# Reading a minibinder interface, one mutation at a time

Target, a desulfoferrodoxin ferrous iron-binding domain-containing protein from Methanosarcina: MAEEKINKPSDSKNLTEGEKKHVPAIHVPKTIIAGEPFDVIVEVGLIPHVMEEKHHIEWIELYLNDKKIGKVELSLHKNKKAEATFTVEADKSLAEKESKLRALESCNIHGLWEEFMTIRMS

Starting design, a 68-residue minibinder: QQQHYSEAEYEAMARVFRRLVRSRSDYERMEAYYIERGDYENLRVLKDVQLELRLNNPAFRRIWEADQ

A model of the two together, with the target as the first chain:
């Protein structure tokens, strides 16, 4: 199988309407302490993506430093908005170091989309 | 091409939204308002604020989760 392409905006300052609905956004607490659990919220789109049978977000994945934290399968019955919360526990050794979060999501029509965020844990 | 807020403009609007967004219902009404107008700069600040509140304020998170 050929590798599936992962989409990202061509110009992050001038998103198309489609890009506004697909680029995932990663949100973290103001204070993150390595070794203590914290929540990360990923939502799909600046503008809420539709969640309909023919067109919807299928799942959202989160990675910390390239290691998969989790995958949330979305359901049309439970999810009016494409959003997922992940509880992350990071090793204490990551304190005072930069870490990379990556969100990946799948639209059944428009494929895979990703976004990154650099964080620093206390 | 959409005009972007300066840091000062962003912070000024974020302070306003922290006062106004007291529940999920408040957020959703404001979200719809800015989407309808195509005001994506304010929409971005509004989304940042509600997520900041949900992630950092346990009392607000409880209100958000209860307001279904």
């Amino acid at each position: 199988m050929a590798e599936e392409k992962i989409n990202k905006p061509s110009d992050s300052k001038n998103l198309t309407e489609g890009e506004k609905k697909h680029v995932p956004a990663i949100h973290v607490p103001k204070t993150i302490i390595a070794g203590e659990p914290f929540d990360v919220i990923v939502e799909v789109g600046l503008i809420p993506h539709v969640m309909e049978e023919k067109h919807h977000i299928e799942w959202i994945e989160l990675y910390l430093n390239d290691k998969k934290i989790g995958k949330v399968e979305l359901s049309l019955h439970k999810n009016k908005k494409a959003e997922a919360t992940f509880t992350v526990e990071a090793d204490k050794s990551l304190a005072e170091k930069e870490s990379k979060l990556r969100a990946l999501e799948s639209c059944n029509i428009h494929g895979l989309w990703e976004e990154f965020m650099t964080i620093r844990m206390s | 091409q959409q005009q972007h807020y300066s840091e000062a403009e962003y912070e000024a609007m974020a302070r306003v939204f922290r006062r106004l967004v007291r529940s999920r219902s408040d957020y959703e009404r404001m979200e719809a308002y800015y989407i309808e107008r195509g005001d994506y700069e304010n929409l971005r600040v509004l989304k940042d604020v509600q997520l900041e509140l949900r992630l950092n304020n346990p009392a607000f998170r409880r209100i958000w989760e209860a307001d279904q």

The site spans the target's strands, where nonpolar Ile41 lies among His27, Asp39, Glu43 and Glu83, and the adjoining loops, which offer Pro29, Lys30 and a hydrophobic stretch of Leu46, Ile47 and Pro48. The binder meets it mainly through helix 3, with further contacts from helices 2 and 4 and its N-terminal loop.

Every structure and outcome here is computed, with nothing measured in a lab. Each mutation alters the current lead, meaning the best binder so far, beginning with the starting design.

## Trial 1: His4Gln

Should the His4Gln variant bind the target worse than the starting design?

Prediction: Yes, worse. In the binder's N-terminal loop, His4 rests against target Lys13 and hydrogen-bonds to its backbone. Glutamine only grazes target Ser12 and Lys13, and binder Asn56 also loses its contacts with target Pro29 and Lys30. Either loss could contribute.

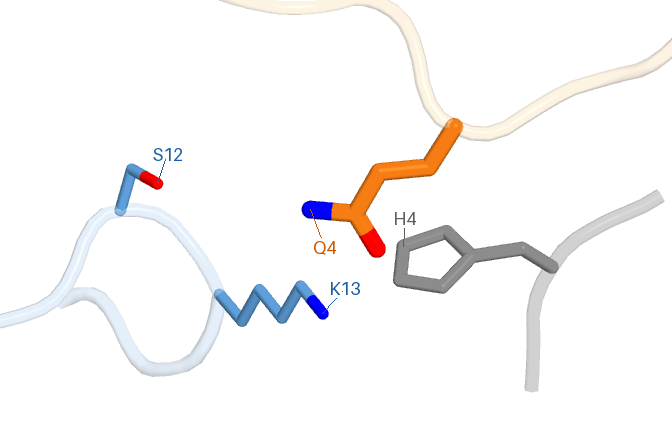
His4Gln with the old binder overlaid on the new pose, showing the old side chain in gray, the new one in orange and target Ser12 and Lys13 in blue. These views use one predicted model apiece and draw its polar contacts as dashes; the description keeps to bonds found in a majority of the models.

## Trial 2: Arg44Tyr

Would Arg44Tyr tighten or loosen the grip on the target?

Prediction: Loosen it. On helix 3, tyrosine settles against target Leu46, which arginine hardly reaches. However, the binder shifts: its Gln1 gains contacts, while its His4 leaves target Lys13 and its Glu31 leaves target Pro48. The losses seem to outweigh the gains.

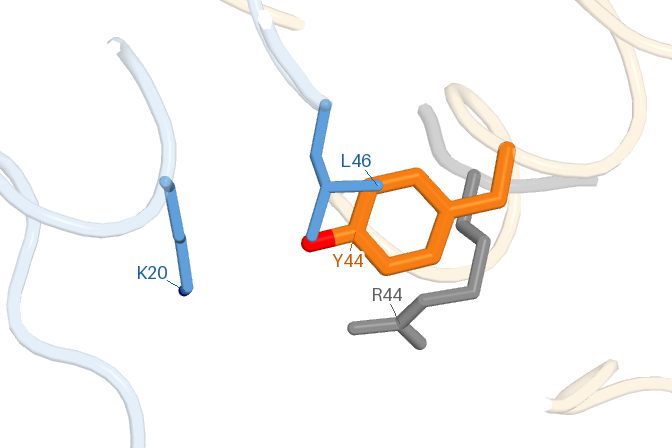
Arg44Tyr beside target Lys20 and Leu46.

## Trial 3: Ile35Phe

If the Ile35Phe variant were made, would it lose grip?

Prediction: Yes, its grip would loosen. Ile35, on binder helix 2, sits against target Pro48, whereas phenylalanine finds no stable contact. Binder His4 and Glu31 lose contacts too, suggesting that the larger ring fits poorly here.

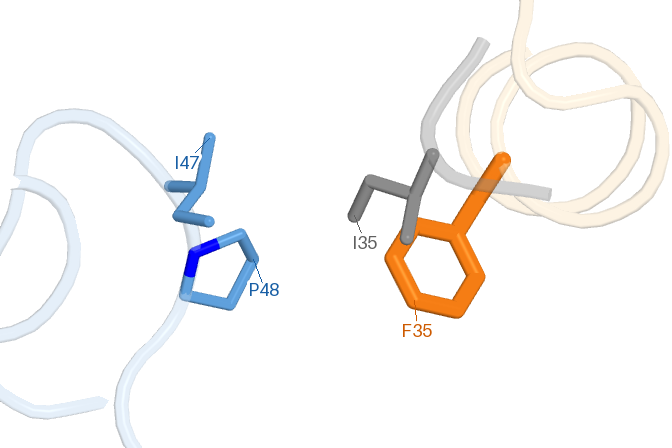
Ile35Phe near target Ile47 and Pro48.

## Trial 4: Arg44Ile

Does Arg44Ile give better affinity than the starting design has?

Prediction: Yes, better affinity. Where arginine only brushes target Leu46, isoleucine nestles against both Leu46 and Ile47. A compact hydrophobic side chain probably suits this patch better than arginine or the bulkier tyrosine. The pose shifts, moving binder His4 from target Lys13 to Leu46 and letting binder Tyr40 hydrogen-bond to target Glu17. This variant becomes the current lead.

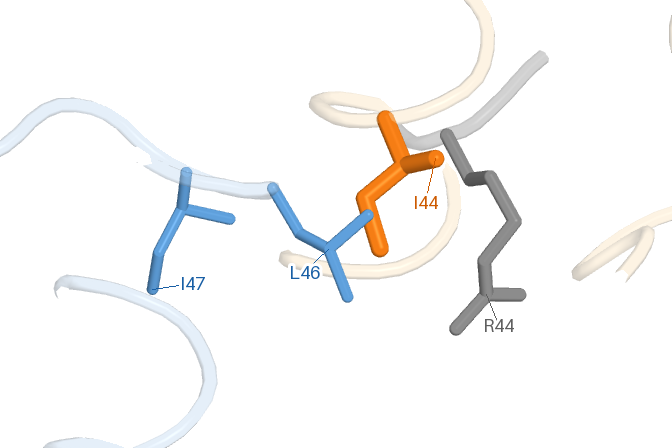
Arg44Ile with target Leu46 and Ile47.

## Trial 5: Tyr40Lys

If we swap in Tyr40Lys, does the binder hold on any differently?

Prediction: Yes, it loses much of its hold. On helix 3, Tyr40 lies against target Glu17 and Ile47 and hydrogen-bonds to the glutamate. Lysine keeps none of this, and binder Leu43 parts from target Ile47 and Pro48. A flexible, charged chain apparently cannot replace the ring's packing surface.

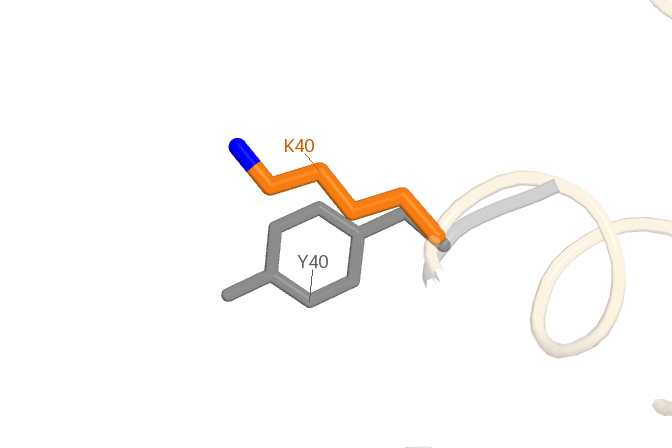
Tyr40Lys with the old binder overlaid on the new pose and no target residue near enough to draw.

## Trial 6: Asn56Tyr

Should we expect Asn56Tyr to bind worse than the current lead?

Prediction: Yes, far worse. Asn56, on helix 3, touches target Pro29 and Lys30 and hydrogen-bonds to the Lys30 backbone. Tyrosine retains only the packing with Lys30, probably because it is too long to reproduce the small amide's bond.

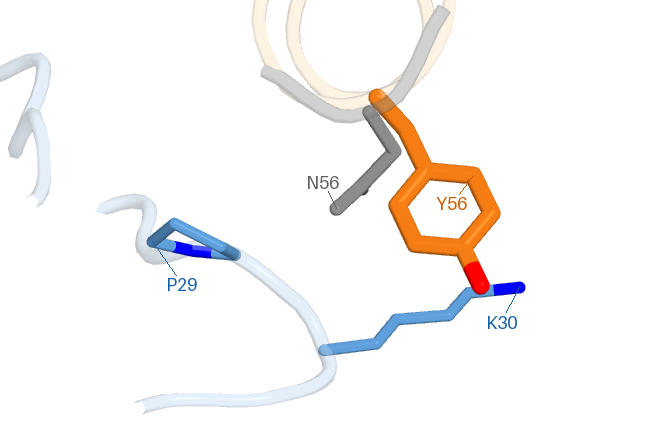
Asn56Tyr beside target Pro29 and Lys30.

## Trial 7: His4Tyr

Would His4Tyr tighten or loosen the grip?

Prediction: Tighten it. Histidine in this loop now contacts only target Leu46, while tyrosine reaches Leu15 as well. Binder Gln1 also gains contacts with target Ile26, Glu115 and Phe116, so the larger ring may help seat the whole N-terminus. His4Tyr joins Arg44Ile in the current lead.

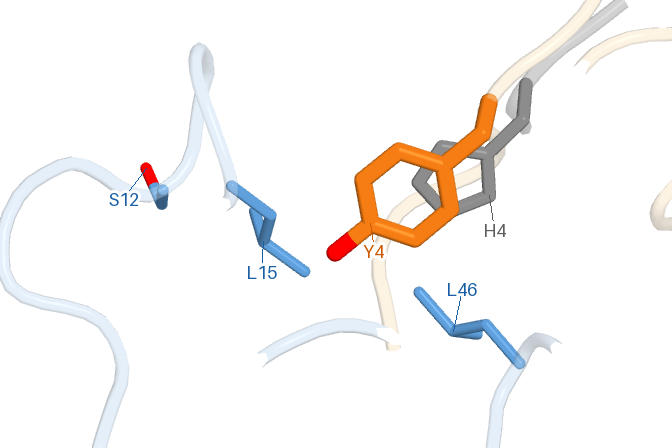
His4Tyr with target Ser12, Leu15 and Leu46.

## Trial 8: Leu51His

Would a binder carrying Leu51His lose grip on the target?

Prediction: No, its grip would tighten. Leu51, on helix 3, lies against target His27, Ile41 and Glu43. Histidine preserves that packing and adds hydrogen bonds to target His27, Glu43 and Glu83, likely satisfying polar groups that leucine can only cover. Binder Tyr4 and Lys47 also gain hydrogen bonds to the target backbone, at Ser12 and Gly45 respectively. The mutation is carried forward.

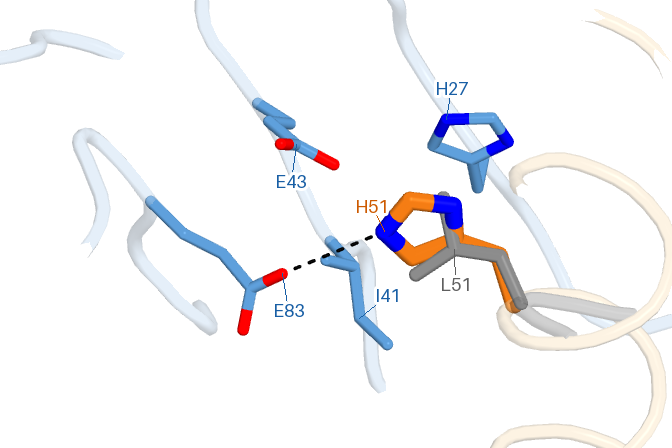
Leu51His among target His27, Ile41, Glu43 and Glu83.

## Trial 9: Tyr40Ile

Does Tyr40Ile improve on the current lead's affinity?

Prediction: No, affinity is poorer. Isoleucine still meets target Ile47 but gives up tyrosine's packing and hydrogen bond with target Glu17. Being hydrophobic seems insufficient without the reach of a ring.

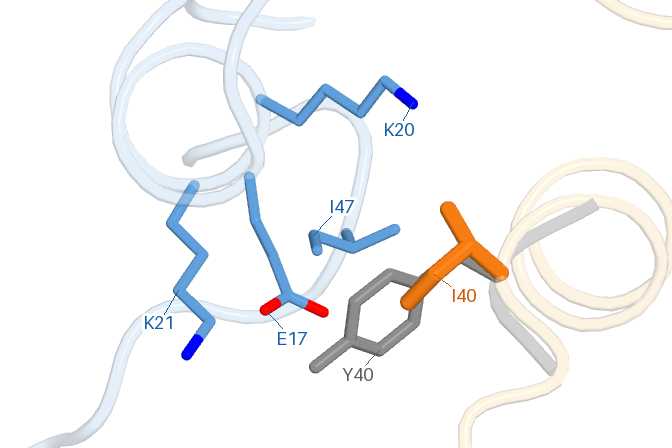
Tyr40Ile with target Glu17, Lys20, Lys21 and Ile47.

## Trial 10: Arg54Asn

Does swapping in Arg54Asn change the binder's hold?

Prediction: Yes, it weakens sharply. From helix 3, Arg54 lies across target Ile41 and forms a salt bridge with target Glu83. Short, neutral asparagine loses the bridge and scarcely reaches Ile41, so both length and charge may matter. Binder Tyr4 also loses its hydrogen bond.

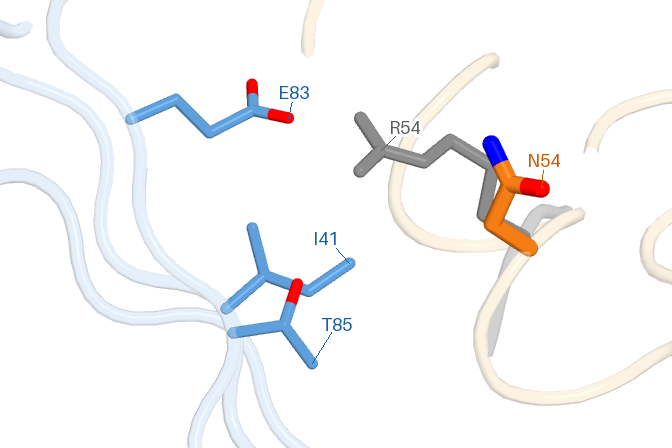
Arg54Asn near target Ile41, Glu83 and Thr85.

## Trial 11: Asn56Ala

Should the Asn56Ala variant bind worse than the current lead?

Prediction: Yes, much worse. Alanine has no amide to bond with the target's Lys30 backbone, and the packing with Pro29 and Lys30 goes too. Farther off, binder Tyr4 loses its packing and binder Tyr40 changes partners. With both larger and smaller replacements faring badly, asparagine looks like a specific fit.

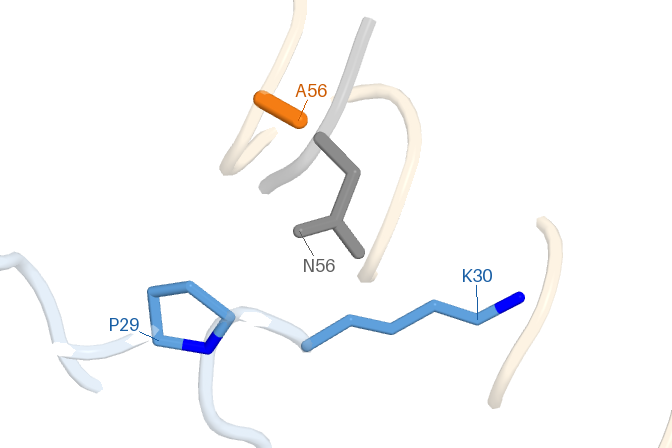
Asn56Ala beside target Pro29 and Lys30.

## Trial 12: Tyr4Met

Would Tyr4Met make the grip tighter or looser?

Prediction: Looser. Tyrosine spans target Leu15 and Leu46 and hydrogen-bonds to the backbone of target Ser12. Methionine merely skims Leu46, plausibly because it has neither the broad face nor the hydroxyl.

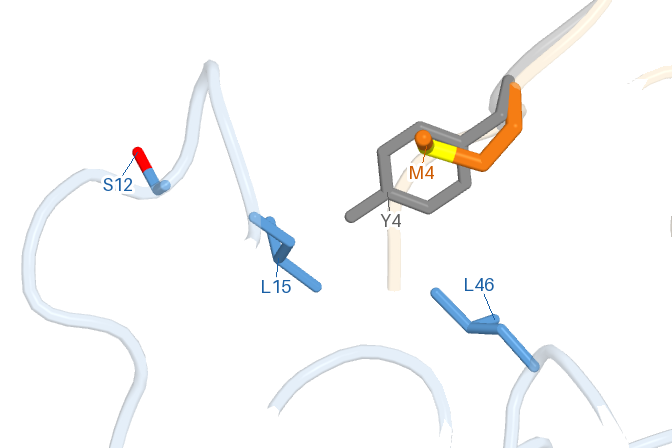
Tyr4Met with target Ser12, Leu15 and Leu46.

## Trial 13: Leu55Asp

If the Leu55Asp variant were made, would it lose grip?

Prediction: Yes, severely. Leu55, on helix 3, tucks among target His27, Val28, Pro29, Asp39 and Ile41. With aspartate, the binder cannot be placed reliably, so its contacts are unknown. A likely cause is the exchange of hydrophobic packing for a negative charge beside target Asp39.

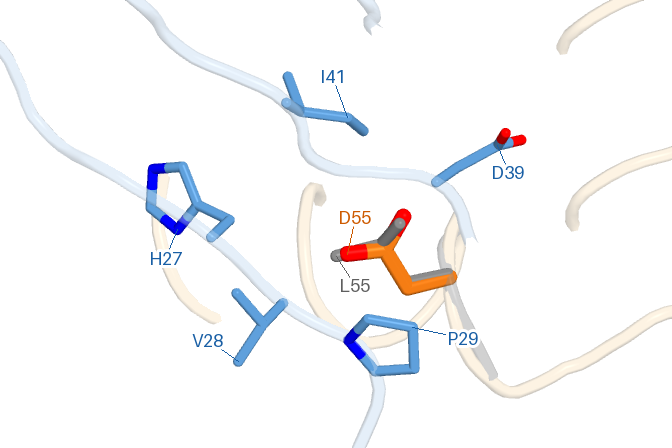
The Leu55Asp variant overlaid on the earlier pose, with target His27, Val28, Pro29, Asp39 and Ile41.

## Trial 14: Tyr4Leu

Does Tyr4Leu give better affinity than the current lead has?

Prediction: No, poorer affinity. Leucine makes only glancing contact with target Ser12 and Leu46, losing tyrosine's hydrogen bond and its reach to target Leu15. As with methionine, hydrophobicity alone appears to fall short.

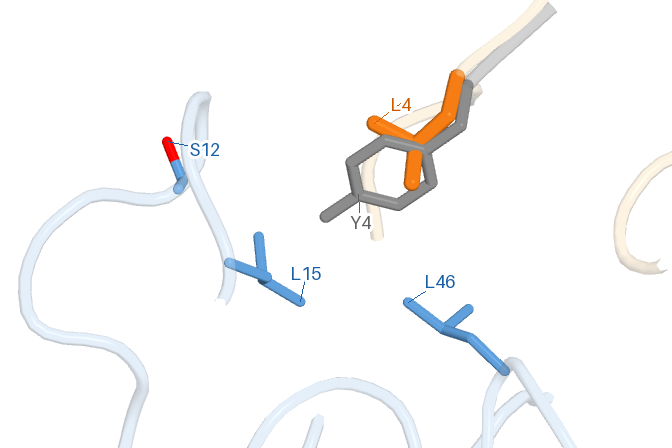
Tyr4Leu with target Ser12, Leu15 and Leu46.

## Trial 15: Gln1Val

With Gln1Val swapped in, does the binder hold on any differently?

Prediction: Yes, it holds far less well. At the binder's tip, Gln1 lies against target Ala25, Ile26, Glu115 and Met117, hydrogen-bonds to the Ile26 backbone and pairs backbone to backbone with target Phe116. Valine makes no lasting contact, and binder Tyr4 comes away too. The glutamine may pin down the entire loop.

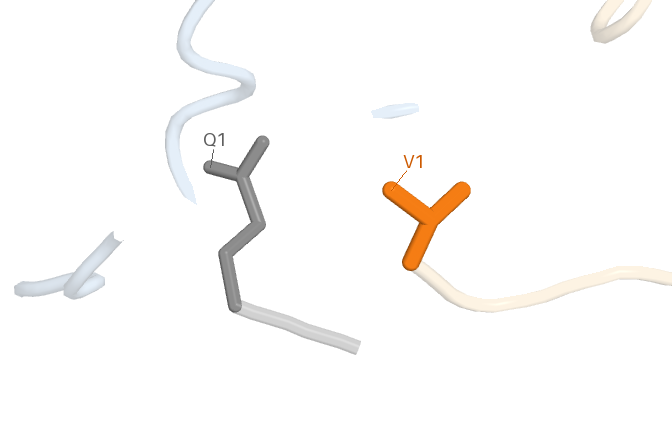
Gln1Val with the old binder overlaid on the new pose and no target residue within drawing range.

## Trial 16: His51Tyr

Is His51Tyr expected to bind worse than the current lead?

Prediction: Yes, worse. Tyrosine keeps histidine's packing and its hydrogen bonds to target Glu43 and Glu83, but not the bond to target His27. Binder Tyr4 loses contacts, and binder Asp48 replaces Glu31 as the like charge near target Glu43. The smaller ring probably fits this polar cluster more closely.

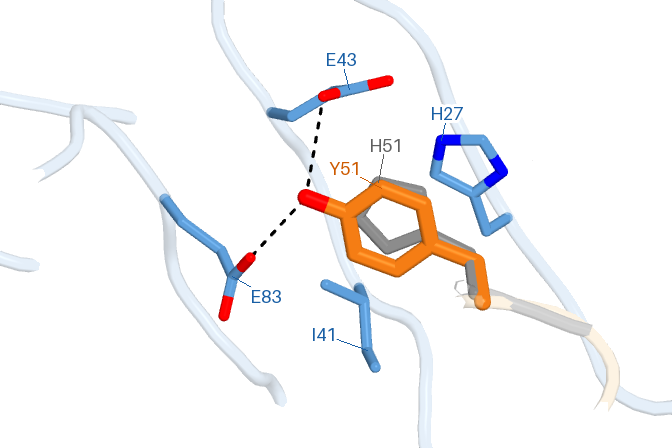
His51Tyr among target His27, Ile41, Glu43 and Glu83.

## Trial 17: Leu43Val

Would Leu43Val tighten or loosen the grip?

Prediction: Loosen it. Leu43, on helix 3, covers target Ile47 and Pro48, while the shorter valine reaches only Ile47. Binder Ile35 picks up Pro48, but binder Gln1 and Tyr4 lose hydrogen bonds, suggesting that the change is felt as far away as the N-terminus.

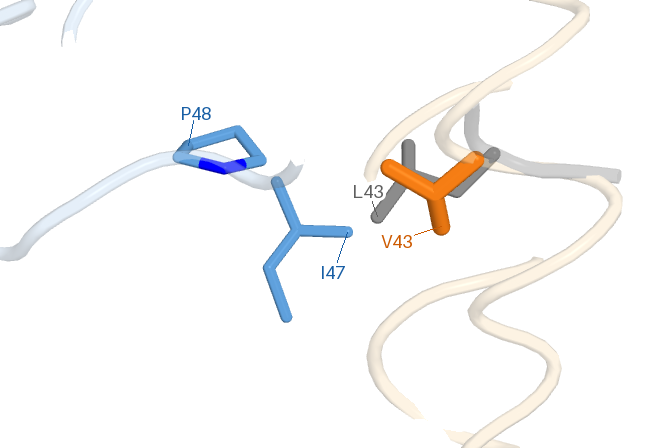
Leu43Val beside target Ile47 and Pro48.

## Trial 18: Tyr4Ala

Would the binder lose grip with Tyr4Ala?

Prediction: Yes, a great deal. Alanine keeps none of tyrosine's contacts with target Ser12, Leu15 and Leu46, and binder Gln1 loses its packing against target Ala25, Ile26 and Glu115. This mirrors Gln1Val and suggests that the two loop residues support each other.

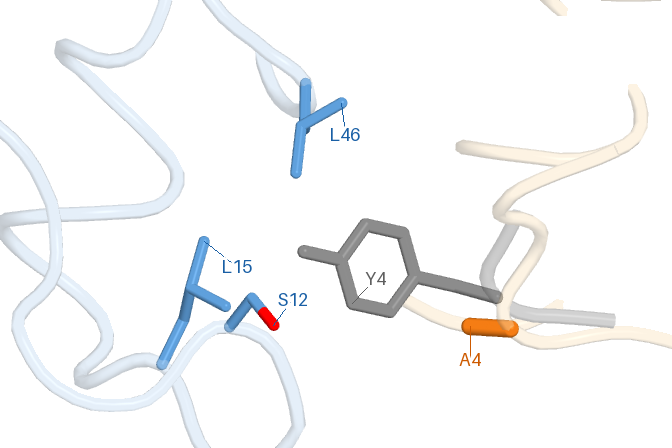
Tyr4Ala with target Ser12, Leu15 and Leu46.

## Trial 19: Tyr40Phe

Does Tyr40Phe give this binder better affinity?

Prediction: No, about equal affinity. Phenylalanine loses the hydrogen bond to target Glu17 but still lies against Glu17 and Ile47. Set beside the lysine and isoleucine results, this suggests that the ring matters more than the hydroxyl. The current lead keeps tyrosine.

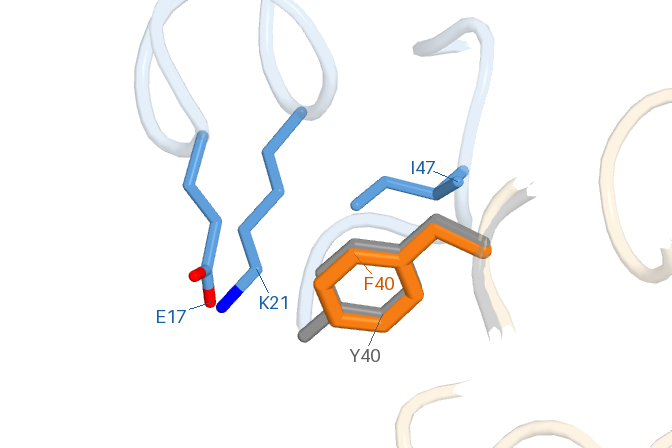
Tyr40Phe with target Glu17, Lys21 and Ile47.

## The resulting design

The best design overall carries His4Tyr + Arg44Ile + Leu51His. It is predicted to bind far better than the starting design, and its interface is modelled with confidence.

Final sequence: QQQYYSEAEYEAMARVFRRLVRSRSDYERMEAYYIERGDYENLIVLKDVQHELRLNNPAFRRIWEADQ

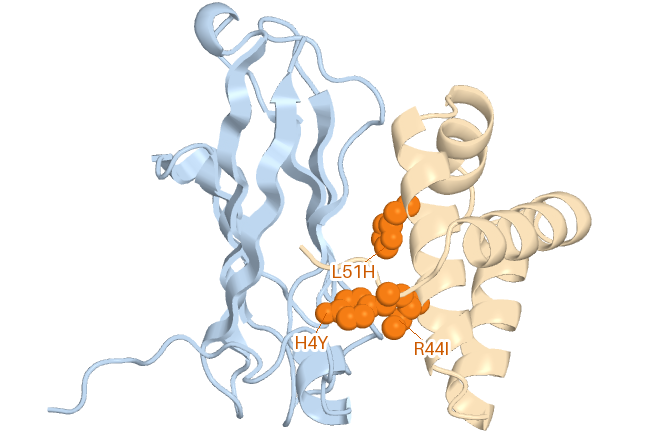
The final complex, with the target in pale blue, the binder in pale orange and the side chains of His4Tyr + Arg44Ile + Leu51His as orange spheres.

## What this target wants from a binder

The predictions favor a helix 3 whose chemistry changes with the surface beneath it. Around the target's Leu46, Ile47 and Pro48, that means hydrophobic binder side chains of particular shapes: tyrosine or phenylalanine at 40, leucine at 43 and isoleucine at 44.

Over the target's strands, they favor binder His51 for its hydrogen bonds and binder Arg54 for its salt bridge to target Glu83. Binder Lys47 pairs with target Glu43, though no trial tests it. Toward target Pro29 and Lys30, the preferred binder residues are nonpolar Leu55 and Asn56, whose small amide reaches the target backbone. The binder's N-terminal loop supplies another anchor, with Gln1 and Tyr4 apparently working together.

The predictions disfavor a negative charge at binder position 55, bulky rings at 35, 44 and 56, a larger ring at 51, shorter side chains at 1, 43, 54 and 56, and the loss of the aromatic ring at 4 or 40.